# Designing a nanobody against sulfur carrier protein ThiS

The target is the sulfur carrier protein ThiS from the Bacteroidota/Chlorobiota group: MKVRVNSEKYELNDGDRVIALLKRLDLEGKKGFAVAVNAEVVPRSRWSDFLLHEEDEIIIISAAQGG

The starting nanobody, numbered sequentially along its chain: QVQLVESGGGLVQAGDSLRLSCAASGRTSIIQAVAWFRQAPGKEREFVAAIRWKDGSTYYADSVRGRFTISKDNAKNTVNLRMNSLKSEDTAIYYCAASIVLISGPLPNENDYDYWGQGTQVTVSS

The two are predicted to dock like this:
């Protein structure tokens, strides 16, 4: 299935959850960032069970400081 | 995965210019920003310059502003650091780093960079 990560197309396996995406990006151990899927924040406690679908819009953004 | 390989380091005299290149490969479409950091022996790694991928905005440490220029070459997926008027205090290992997360504002925090090159040595003799 194809999703968008920070506006760029990214191919995942059908049935992948947020945690699978983060593992592929080597972000699983990283701290201080947030994930949103279709404009809804997905908290870290839900990454392992949050199912991704075709055409999902995923935003990964630093949460450390604002401008 | 994103892989970064630096090149262009070497030994030069004070006042000389040098151009570093950072070649990106792999899933480069997800890169959000690229930065150069440097580490002198016995010192902590410090920010040098960064470029935001989408809009080309550039950011510089005060110690290099006006002497160094960061740019990207879209055709080659490379980021370059042109270093003019080199000084002995510029001696360091220079690292290229890429962020794949969105970063608001200036880009100096090394913890925001997810992929790192092995570094290239720059030595400036006086």
């Amino acid at each position: 299935m194809k999703v968008r990560v920070n506006s760029e197309k990214y191919e995942l396996n059908d049935g992948d959850r947020v945690i699978a995406l983060l593992k592929r990006l080597d972000l699983e151990g990283k701290k201080g960032f947030a994930v949103a899927v279709n404009a809804e924040v997905v908290p870290r406690s839900r990454w392992s069970d949050f199912l991704l679908h075709e055409e999902d819009e995923i935003i990964i953004i630093s949460a450390a400081q604002g401008g | 995965q994103v892989q970064l390989v630096e090149s262009g380091g070497g030994l030069v005299q004070a006042g000389d210019s040098l151009r570093l290149s950072c070649a990106a490969s792999g899933r480069t479409s997800i890169i959000q920003a690229v930065a150069w950091f440097r580490q002198a022996p016995g010192k902590e790694r410090e920010f040098v310059a960064a470029i935001r991928w989408k809009d080309g905005s550039t950011y510089y440490a005060d110690s290099v502003r006006g002497r160094f220029t960061i740019s990207k070459d879209n055709a080659k997926n490379t980021v370059n650091l042109r270093m003019n008027s080199l000084k002995s205090e510029d001696t360091a290992i220079y690292y290229c780093a890429a962020s794949i997360v969105l970063i608001s504002g200036p880009l100096p925090n090394e913890n925001d960079y997810d992929y790192w090159g092995q570094g290239t040595q720059v030595t400036v003799s006086s």

All structures and outcomes here come from a prediction model rather than from measurement, and real binding may differ.

## CDR3 and the CDR1 arginine

What does I100Y do in the binder's CDR3? The modelled interface deteriorates sharply. Isoleucine rests against target L25 and L27, while its backbone hydrogen-bonds to target N6. The mutant cannot be placed reliably on the target, which suggests that tyrosine is too bulky for the space beside the two leucines.

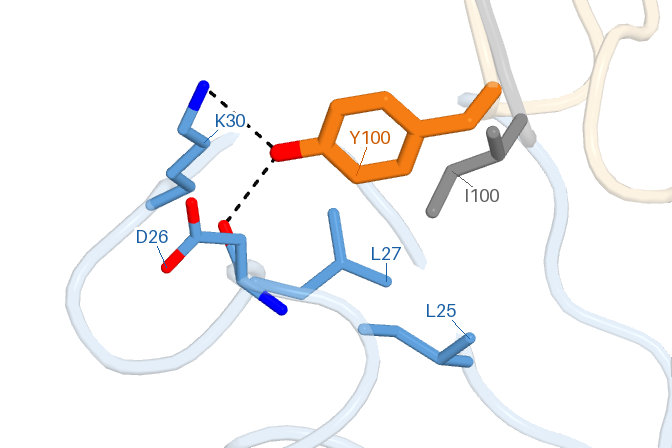
I100Y is shown with target L25, D26, L27 and K30, with the old side chain gray, the new one orange and the target's residues blue. Here and below, any dashes link polar atoms that lie close in one sampled model; the text goes by what most predictions agree on, which may be fewer bonds.

How does L102F fare, two residues along? It is far less likely to bind, by the model, and the starting sequence remains the working design. Leucine touches target N6 and I61, and its backbone pairs with those of target I60 and S62. Phenylalanine yields no trustworthy complex, perhaps because its rigid ring pushes the paired backbones apart.

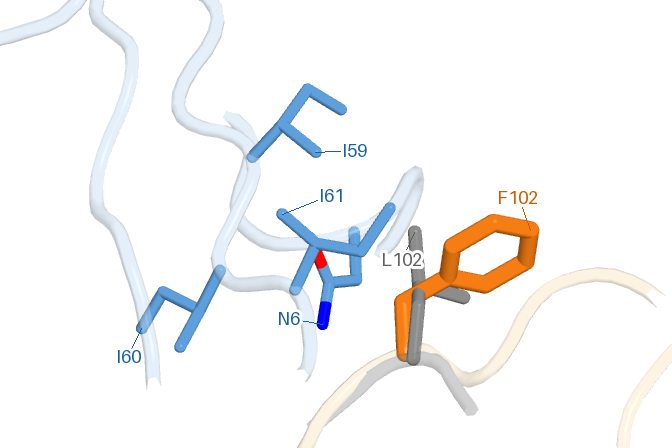
L102F is shown with target N6, I59, I60 and I61.

What comes of D114G, later in CDR3? The mutant ranks about the same and is set aside. Aspartate forms a salt bridge with target K30, whereas glycine hardly reaches it, and binder V101 and N111 lose their contacts with K30 too. Holding this lysine therefore seems to contribute little.

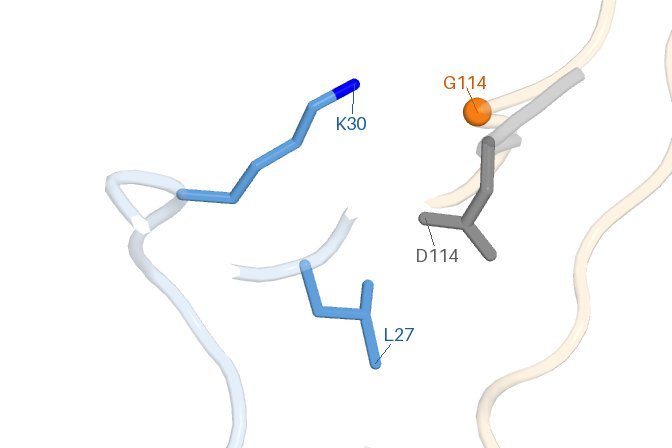
D114G is shown with target L27 and K30.

And R27A, in the binder's CDR1? It ranks worse and is dropped. The long arginine side chain lies against target Y10, and with alanine the model settles on no dependable arrangement. Contact with the tyrosine may help orient the nanobody.

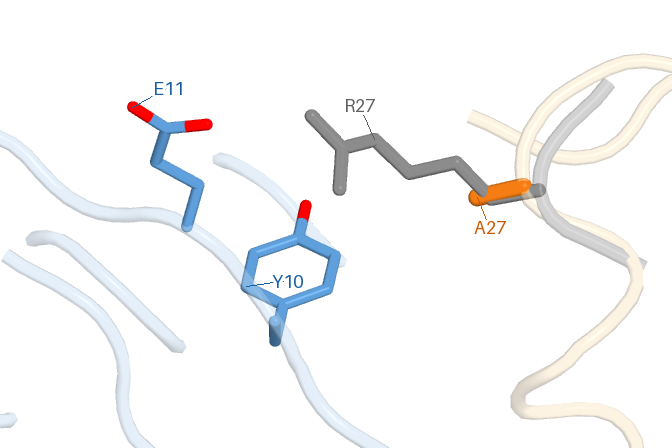
R27A is shown with target Y10 and E11.

## Along CDR3

What is the effect of P108D? The modelled interface improves, and this mutant becomes the working design. Neither proline nor aspartate touches the target consistently. Elsewhere, binder S104 takes over from V101 against target I61, and binder D112 loses its hydrogen bond to target S62. These shifts do not clearly explain the gain, though removing proline may let the loop settle differently.

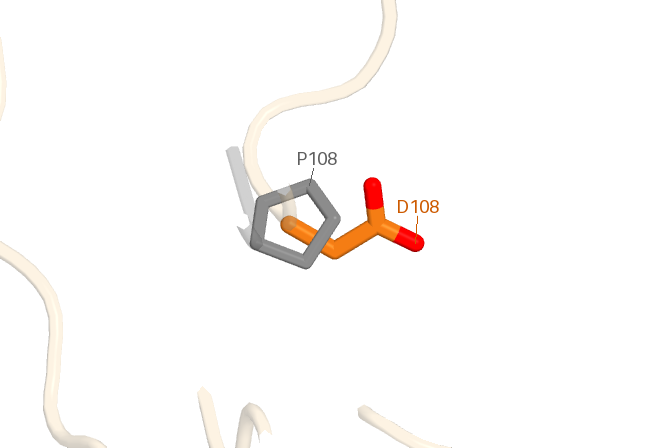
P108D is shown with no target residue close enough to be drawn.

Where does D114H leave the design? It is more likely to bind, by the model, so H114 is carried forward alongside D108. Histidine trades the salt bridge with target K30 for packing against target L27. Binder V101 moves from target L27 and K30 to I61 and S62, binder D112 regains its hydrogen bond, and binder Q32 leaves target N6. Since glycine brought no gain, covering the leucine probably matters more than shedding the charge.

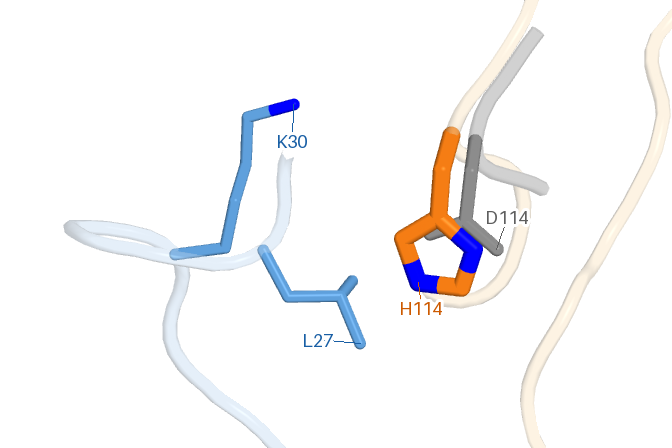
D114H is shown with target L27 and K30.

How does the binder respond to I103P? It ranks far worse, and isoleucine stays. Both residues only graze target S62. Binder S104 gains contacts with target I61 and S62, while binder D112 loses its bond to S62. The contacts hardly account for so large a drop, but proline may strain the backbone right beside the paired L102.

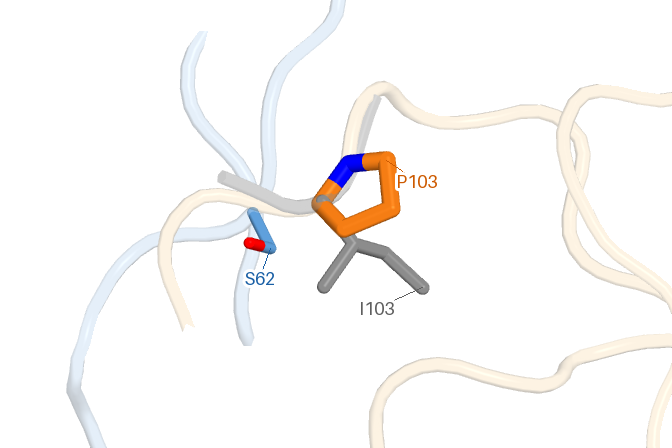
I103P is shown with target S62.

What happens with V101M? The modelled interface deteriorates, so the mutation is discarded. Valine sits against target I60, I61 and S62. Methionine keeps S62 and reaches target F33 but lets go of both isoleucines. Its flexible, unbranched chain may fill this hydrophobic patch less snugly.

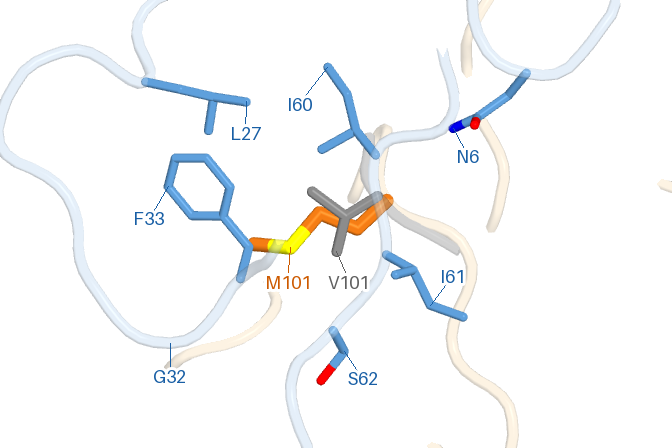
V101M is shown with target N6, L27, G32, F33, I60, I61 and S62.

What about I100V? The model finds the mutant about as likely to bind, and the working design keeps isoleucine. One carbon shorter, valine holds target L27 but loses L25, while binder V101 picks up L27. A slightly smaller nonpolar side chain appears to be tolerated here.

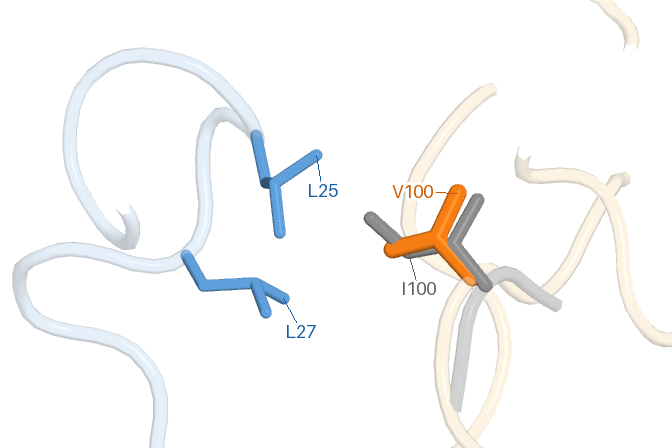
I100V is shown with target L25 and L27.

Does H114I change anything? The ranking holds level, and histidine is retained. Isoleucine also leans on target L27 and adds target D26, and binder V101 again gains L27. That two such different residues do equally well suggests that covering L27 counts for more than histidine's particular chemistry.

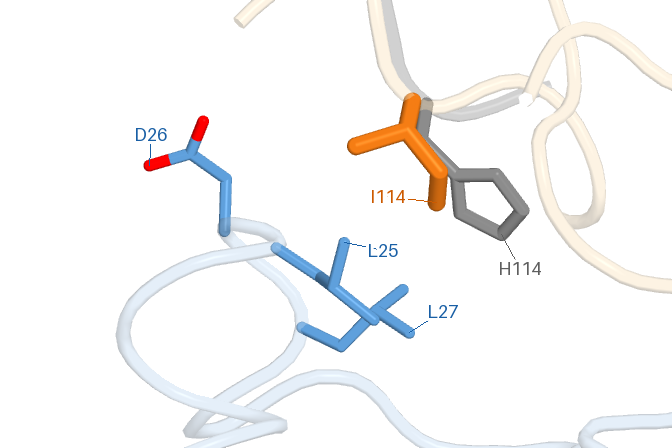
H114I is shown with target L25, D26 and L27.

## CDR1 and the flanks of CDR3

What follows from I30L in CDR1? The modelled interface is essentially unchanged in quality, and the mutation is not kept. Isoleucine only brushes target Y10 and L25 in this comparison. Leucine settles against Y10, and binder S29 meets target E8, but the added contact brings no evident benefit.

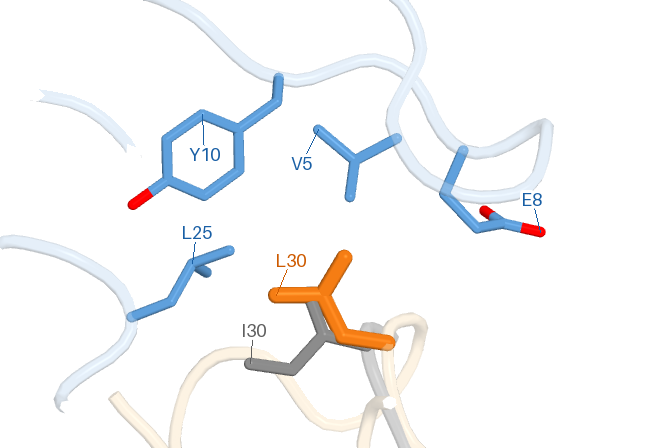
I30L is shown with target V5, E8, Y10 and L25.

Back in CDR3, how does D112Y turn out? The mutant is less likely to bind, by the model, so aspartate remains. Its hydrogen bond to target S62 gives way to simple packing by the tyrosine. Binder L102 gains a backbone hydrogen bond to S62 and binder H114 touches target K30, but binder V101 loses S62. A small hydrogen-bond acceptor seems to suit the serine better than a large ring.

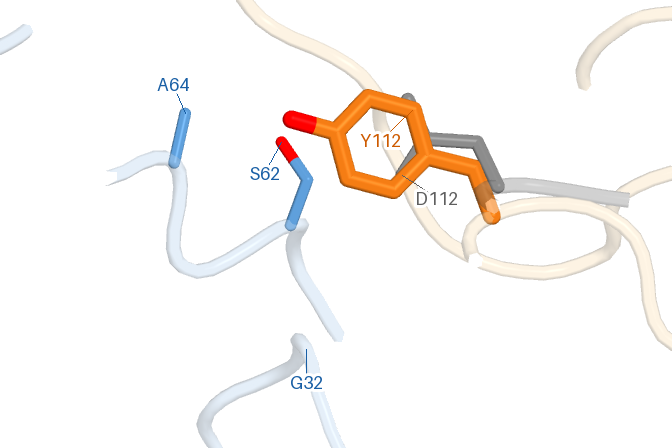
D112Y is shown with target G32, S62 and A64.

What does V101L bring? It ranks better and joins D108 and H114 in the working design. Where valine touches target I60, I61 and S62, leucine spans target L27, F33 and S62, and binder H114 also gains target K30. Methionine reached F33 too and fared worse, so that contact alone is not the explanation. Leucine's branched tip probably helps by engaging L27 and F33 together.

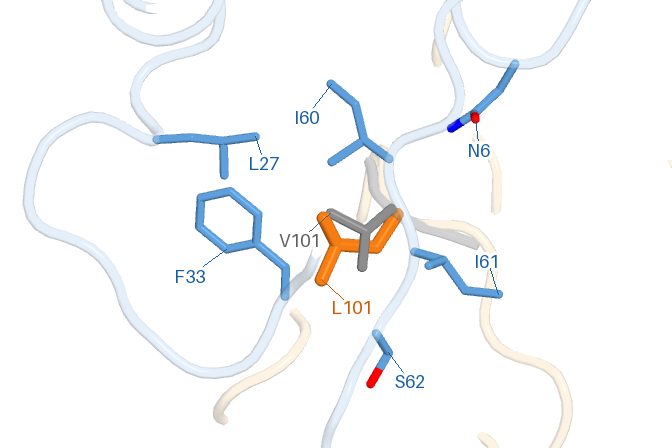
V101L is shown with target N6, L27, F33, I60, I61 and S62.

How does I30M compare in CDR1? Its ranking matches that of the working design, which stays as it is. Isoleucine now rests on target Y10, whereas methionine reaches target V5. With leucine also neutral, this position seems indifferent among these hydrophobic side chains.

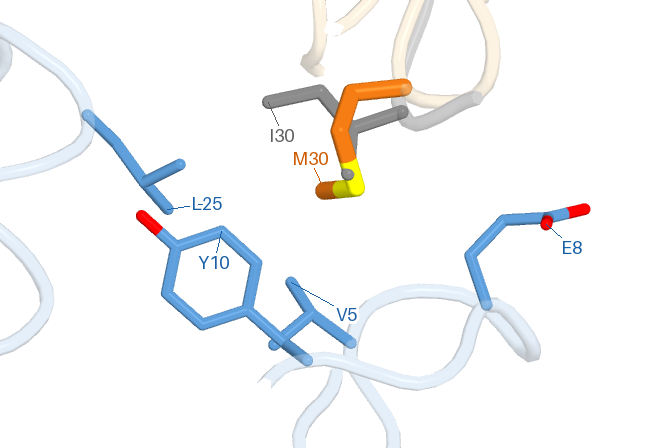
I30M is shown with target V5, E8, Y10 and L25.

What results from Y115F, at the end of CDR3? The mutant ranks worse and is not adopted. Tyrosine hydrogen-bonds to target D26 and to the backbone of target L25. Phenylalanine still lies against D26 but makes neither bond. Because the two differ only by a hydroxyl, those bonds are the likely source of tyrosine's advantage.

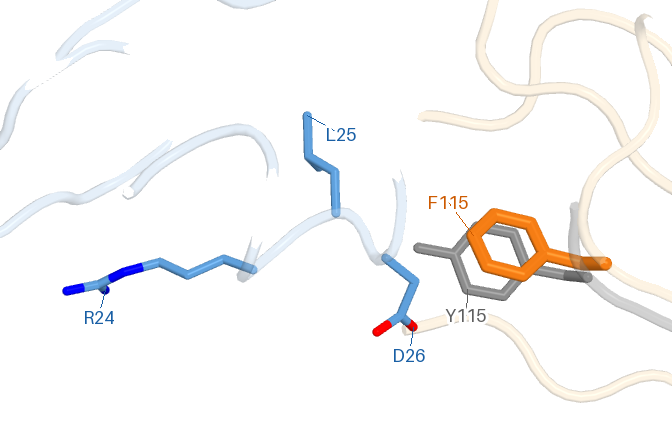
Y115F is shown with target R24, L25 and D26.

And what does I100T do in CDR3? The modelled interface deteriorates greatly, and isoleucine is kept. Threonine preserves the backbone hydrogen bond to target N6 but loses the packing on target L25 and L27. It is shaped much like the tolerated valine, so its polar hydroxyl is probably what fits poorly beside the leucines.

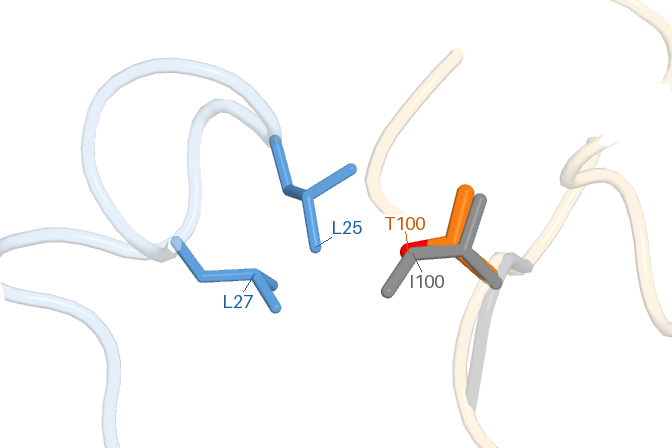
I100T is shown with target L25 and L27.

## The interface as a whole

The best design carries V101L, P108D and D114H. It ranks far better than the start, and its interface is predicted with confidence.

Its sequence is: QVQLVESGGGLVQAGDSLRLSCAASGRTSIIQAVAWFRQAPGKEREFVAAIRWKDGSTYYADSVRGRFTISKDNAKNTVNLRMNSLKSEDTAIYYCAASILLISGPLDNENDYHYWGQGTQVTVSS

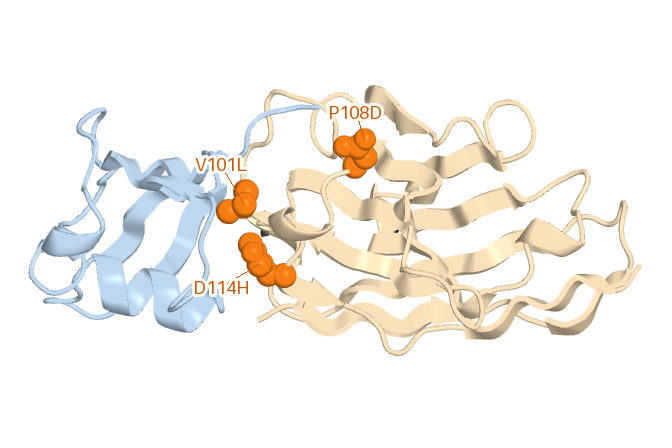
The whole final complex is shown with the target pale blue, the binder pale orange and the side chains that differ from the start as orange spheres.

The predictions favor a binder whose CDR3 covers target L25, L27 and F33 with medium-sized, branched, nonpolar side chains: isoleucine or valine at binder position 100 and leucine at 101. Binder L102 packs against target N6, I59 and I61 while pairing its backbone with target I60 and S62. Position 114 does best with a residue that reaches target L27, such as histidine or isoleucine, and aspartate is preferred to proline at 108, away from the target.

Around this core, the model favors binder D112 bonding to target S62, the hydroxyl of binder Y115 bonding to target L25 and D26, and binder R27 lying on target Y10. Binder K54 also forms a salt bridge with target E8, though no mutant tests it, and binder position 30 accepts several hydrophobic residues.

The predictions count against the aromatic rings tried at binder positions 100, 102 and 112, threonine at 100, methionine at 101 and proline at 103, and against trimming R27 or removing the hydroxyl of Y115.